Fitting a minibinder to a restriction-modification specificity protein

A protein surface that mixes hydrocarbon with charged and polar groups poses two problems at once: a binder has to cover the greasy parts closely, and it has to compensate any polar group it takes out of water. The site here, on a type I restriction modification DNA specificity domain-containing protein from Pasteurella caecimuris, is such a surface, built largely from helices.

The target sequence is: MKAFEQYKPSGVAWLGDVPEHWEVKRLKFLGEIVLGLTYSPDDISTDENDILVLRSSNVQNGKLAFNDNIFVNKDIPQKMITTEDDILICSRNGSRALIGKCALIEGQAIGQTFGAFMTVFRTPYKRFIYYFLNSDIFKSQLGNFLTSTINQLTTQVLGNLPICIPPLKEQITIATYLDERTAYIDRLIAKQQTLSEKLSEKRTALITEAVCG

The starting binder, 75 residues long, is: MTMIERLKKSIKQIRENIKILEELAEDGDEEVIELLEESKEALEILKEFLNLMYFMFNGGKFVFFNDEDDEDDDQ

All structures and mutation effects here come from computational prediction, and none is measured.

At the start, binder helix 2 lays I45, L46 and F49 along a target stretch that includes L178, I185 and L188. Binder helix 1 offers polar partners, pairing R6 with target D186 and N17 with target Q192. Each candidate is made from the best design so far, the current lead, and all mutations are in the binder.

Candidate 1, E5W/F65W/D69N, is predicted to make little difference. In the binder's tail, F65 rests against target Y177, a contact the larger tryptophan does not keep. Neither W5 nor N69 finds a lasting partner, so the added aromatic surface goes unused. The starting design remains the current lead.

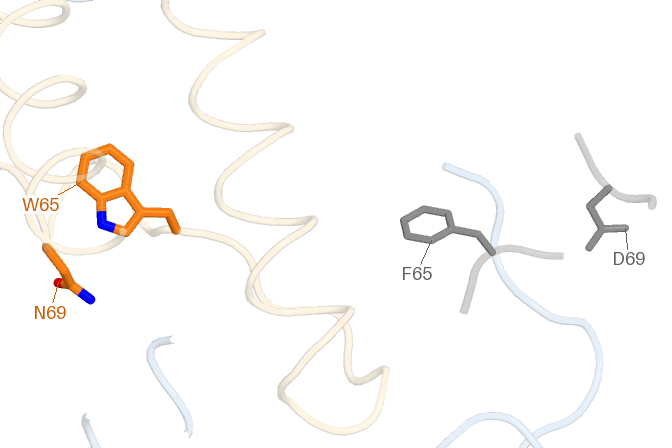
F65W and D69N, with the old binder laid onto the new pose, old side chains gray and new ones orange; target residues, blue in close-ups, are too distant to be drawn. Only one of the repeated predictions is pictured each time, with dashes for its possible hydrogen bonds; some don't hold up in repeat predictions, and the text doesn't count them.

Candidate 2 carries Q13S/I14Q and is expected to hurt badly. On binder helix 1, Q13 hydrogen-bonds to target Q193 and S196, while I14 leans on target Q192. The mutant cannot be placed reliably on the target. Serine may be too short and glutamine too polar for these spots, but their effects cannot be separated. Both are dropped.

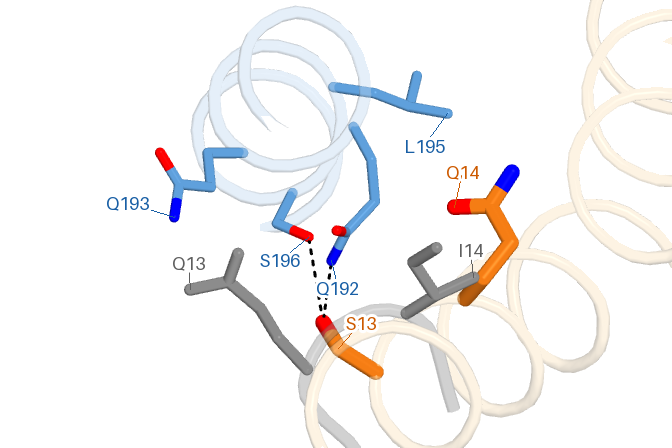
Q13S and I14Q with target Q192, Q193, L195 and S196.

Candidate 3, K8R/M53F, is predicted to be helpful. On helix 1, a lysine that only grazes target D136 becomes an arginine that forms a salt bridge with it. On helix 2, a methionine that just reaches target L178 gives way to a ring lying against Y131, N134, S135 and L178. Either charge pairing or fuller burial could explain the gain, and both mutations enter the current lead.

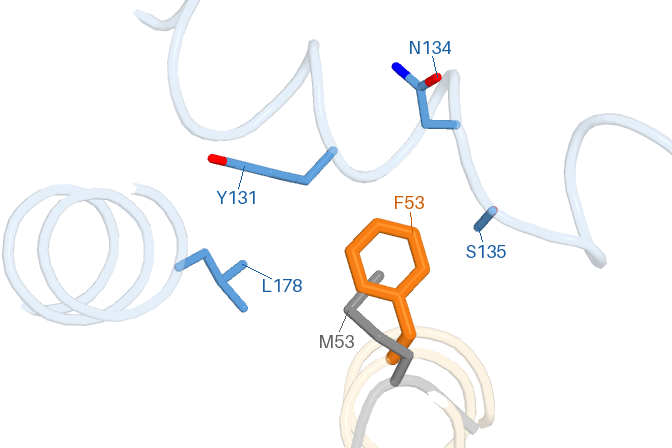
M53F with target Y131, N134, S135 and L178.

In candidate 4, G59H is predicted to be harmless, though no help. The glycine, in the loop after helix 2, shares a backbone hydrogen bond with target D17, whereas histidine holds no contact. That bond may matter little, or new contacts from binder V63 and F64 may offset its loss. Glycine stays.

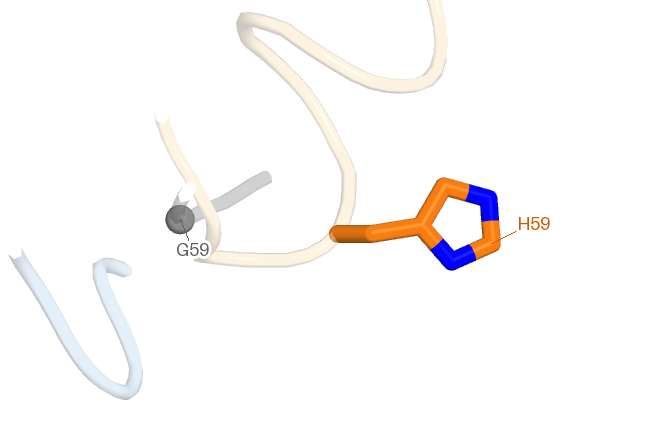
G59H, with the old binder laid onto the new pose and no target residue near enough to draw.

Candidate 5 makes the single mutation I4Q, which is expected to help. Near the start of helix 1, isoleucine sits against target D136. Glutamine keeps that contact and adds a hydrogen bond to the D136 backbone, while binder T2 and E5 gain contacts nearby. An amide probably suits this polar edge better than pure hydrocarbon does. This becomes the current lead.

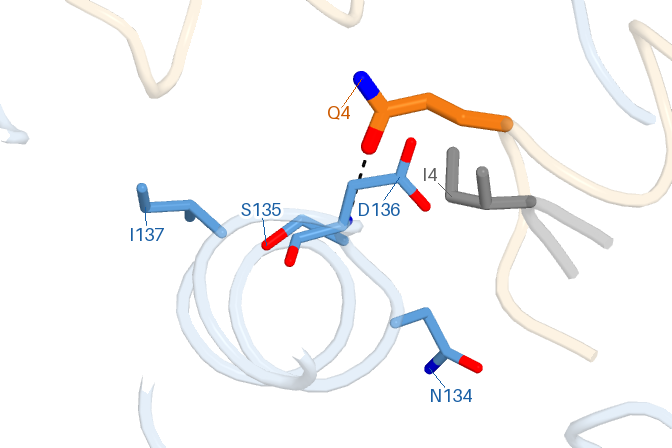
I4Q with target N134, S135, D136 and I137.

Candidate 6, Q4I/N17R/S39T, is predicted to be very harmful. Besides undoing the previous gain, it changes binder N17 and S39, which hydrogen-bond to target Q192 from different helices. No trustworthy pose emerges. A long arginine or a branched threonine may disrupt this compact polar arrangement, although neither is tested alone. The current lead stands.

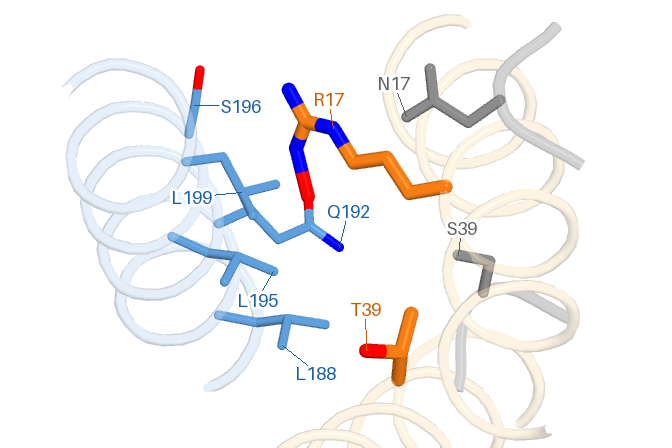
N17R and S39T with target L188, Q192, L195, S196 and L199.

Candidate 7 introduces F49L and is expected to hurt severely. From helix 2, the phenylalanine spans target L178, R181, T182 and I185. Leucine keeps R181 and I185 and picks up Y177, but lets go of L178 and T182. Binder L46 also loses target I189. The smaller, branched side chain apparently cannot fill the space of the flat ring, so F49 is retained.

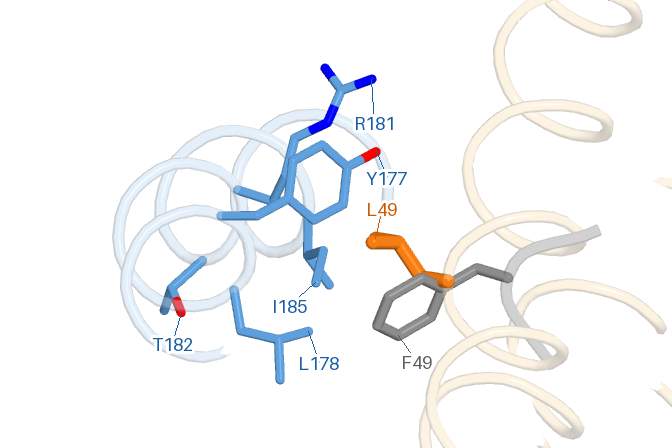
F49L with target Y177, L178, R181, T182 and I185.

For candidate 8, F49L/N66S, the prediction is strongly harmful. Leucine now reaches only target R181 and I185, and the binder shifts on the surface. In the tail, serine gives up the asparagine's faint touch on target A3. Since F49L does so much damage alone, it is the likely cause, and neither mutation is kept.

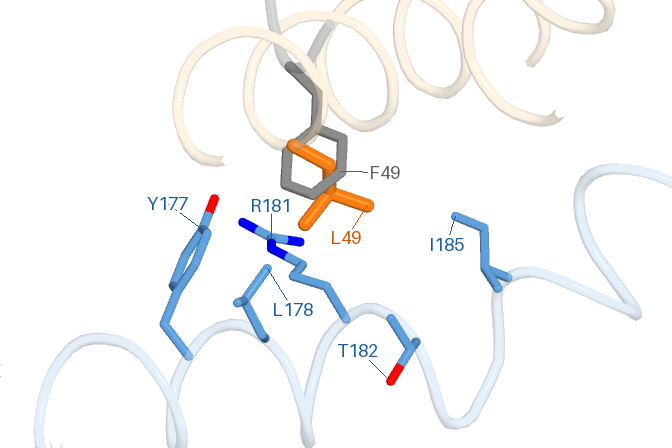
F49L in candidate 8, with target Y177, L178, R181, T182 and I185.

Candidate 9, R8K/D67T, is expected neither to help nor to hurt. Restoring lysine removes the salt bridge to target D136, and binder position 67 has no stable partner before or after. The bridge therefore looks dispensable, which points to F53 as the larger contributor in candidate 3 without proving it. The current lead keeps R8 and D67.

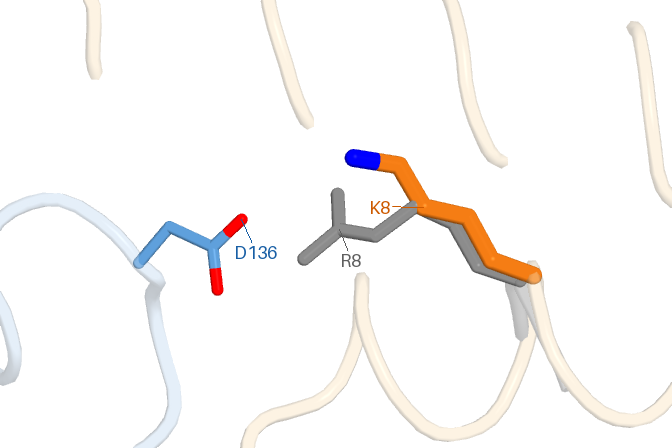
R8K with target D136.

Candidate 10 combines M3G/L7E/Q75N and is predicted to be harmful. Binder M3 touches target T182 and shares a backbone hydrogen bond with target N134. Glycine makes only glancing contacts, the pose moves, and binder T2 loses its hold on target N134, S135 and D136. Meanwhile, E7 brings a charge near the hydrophobic target residues I185 and I189, and position 75 stays unengaged. Lost packing, a floppier helix start and a poorly placed carboxylate are all plausible causes. The candidate is discarded.

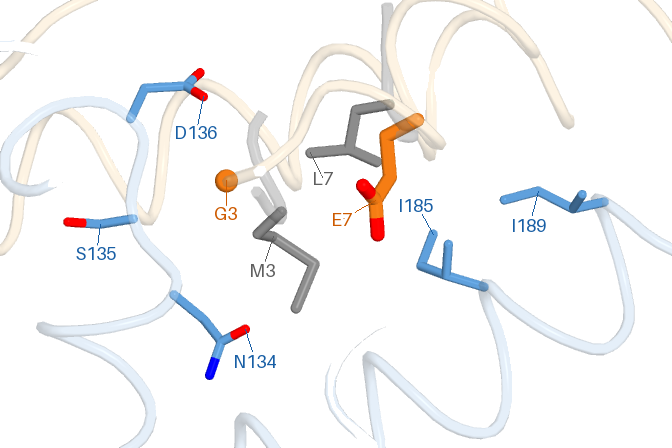
M3G and L7E, with the old binder laid onto the new pose, beside target N134, S135, D136, I185 and I189.

Candidate 11, R6K/F55M/K61R, is expected to help. On helix 1, lysine preserves the salt bridge to target D186 and also lies along target I189, a plausible fit for a hydrocarbon chain tipped with a charge. Binder position 55 makes no regular contact in either form, and position 61 meets target Y7 in both. The lysine shows the clearest change, but the credit belongs to the set, which becomes the current lead.

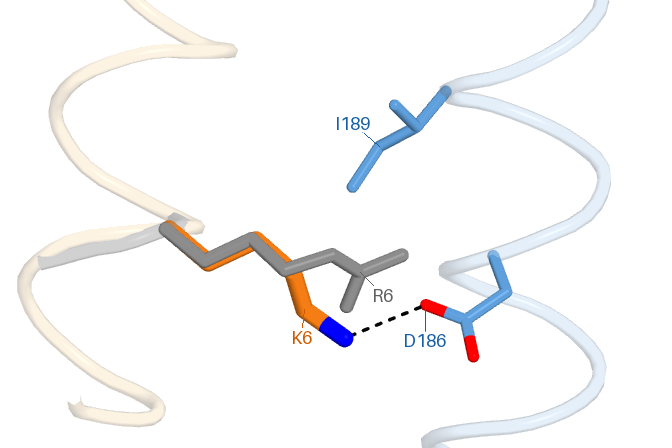
R6K with target D186 and I189.

Candidate 12 brings E5D/E16N/M56L, predicted to be harmless but without benefit. The shorter aspartate loses the glutamate's salt bridge to target K139 while staying near the like-charged D136. Binder position 16 loses a marginal contact with target R203, and position 56 keeps target I174 but releases L178. These interactions seem peripheral. The current lead is unchanged.

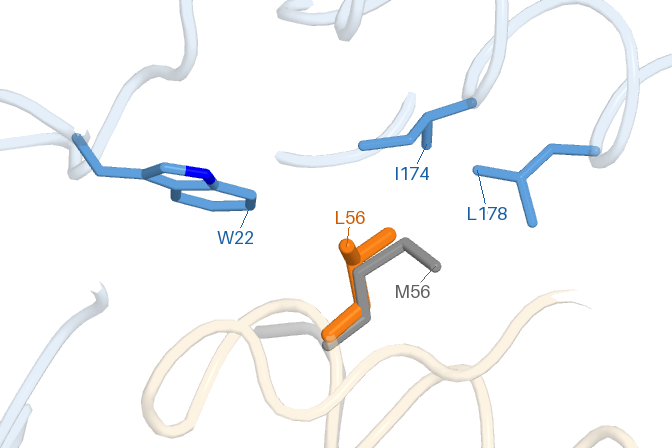
M56L with target W22, I174 and L178.

In candidate 13, M56L alone is predicted to have almost no effect. Again leucine holds target I174 and loses L178. This spot late in helix 2 seems content with either aliphatic side chain, perhaps because binder F49 also covers target L178. Methionine stays.

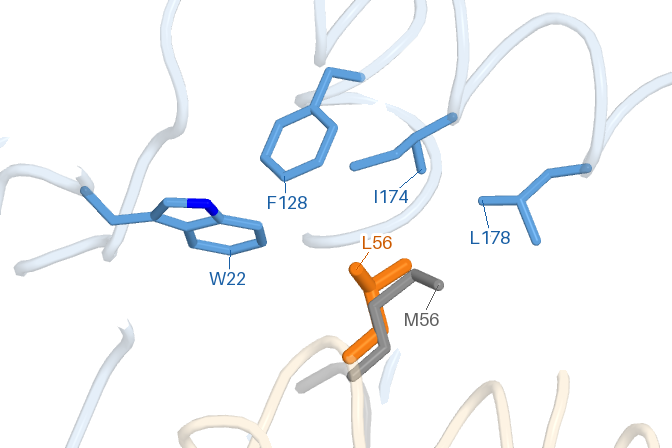
M56L with target W22, F128, I174 and L178.

Candidate 14, F49L/F62G, is expected to hurt greatly. The binder shifts, leaving L49 in touch with target I185 alone. In the tail, glycine loses both the ring's contact with target W22 and a backbone hydrogen bond to target Y7. F49L could account for the result by itself, so the cost of F62G is unknown. Neither is carried forward.

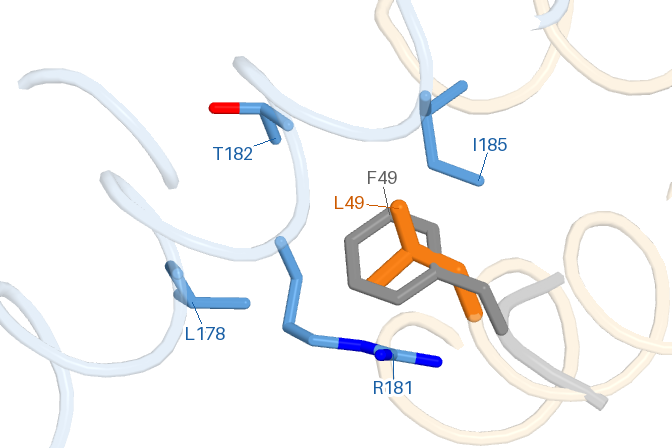
F49L with target L178, R181, T182 and I185.

Candidate 15, Q13L, is predicted to be neutral. In the current lead, Q13 rests on target Q193 and S196 without the hydrogen bonds it makes in the starting design. Leucine covers the same residues and reaches target Q192, suggesting that bulk serves here as well as an amide does. The mutation is not adopted.

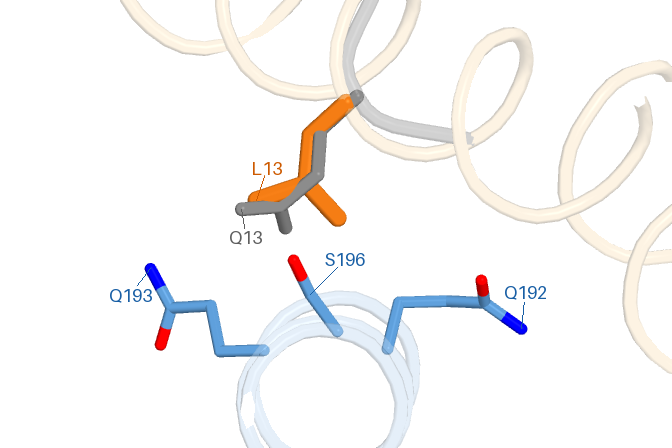
Q13L with target Q192, Q193 and S196.

The best design overall is candidate 11, which carries I4Q/R6K/K8R/M53F/F55M/K61R. It is predicted to be far better than the start, and its interface is modelled with confidence.

Its sequence is: MTMQEKLRKSIKQIRENIKILEELAEDGDEEVIELLEESKEALEILKEFLNLFYMMFNGGRFVFFNDEDDEDDDQ

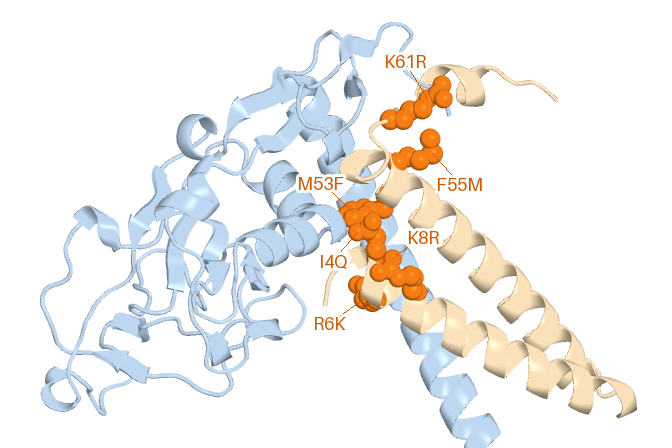
The whole final complex, with the target pale blue, the binder pale orange and side chains that differ from the start as orange spheres.

The predictions favor a closely filled hydrophobic center on binder helix 2. Phenylalanine at 49, against target L178, R181, T182 and I185, has the strongest support, since every leucine substitution there fares far worse. Binder I45 and L46 extend that surface, and F53, against target Y131 and S135, probably adds to it.

Around this center, the predictions favor matched polar groups: glutamine at binder position 4 for the target D136 backbone and, on less direct evidence, a positive charge at 6 for target D186 and small hydrogen-bonding residues at 17 and 39 for target Q192. Binder positions 13 and 56 accept leucine, and 8 appears to take lysine or arginine. The changes to avoid are shrinking F49 and, judging only from combined mutations, putting glycine at 3, an acid at 7, serine at 13 with glutamine at 14, or bulkier residues at 17 and 39.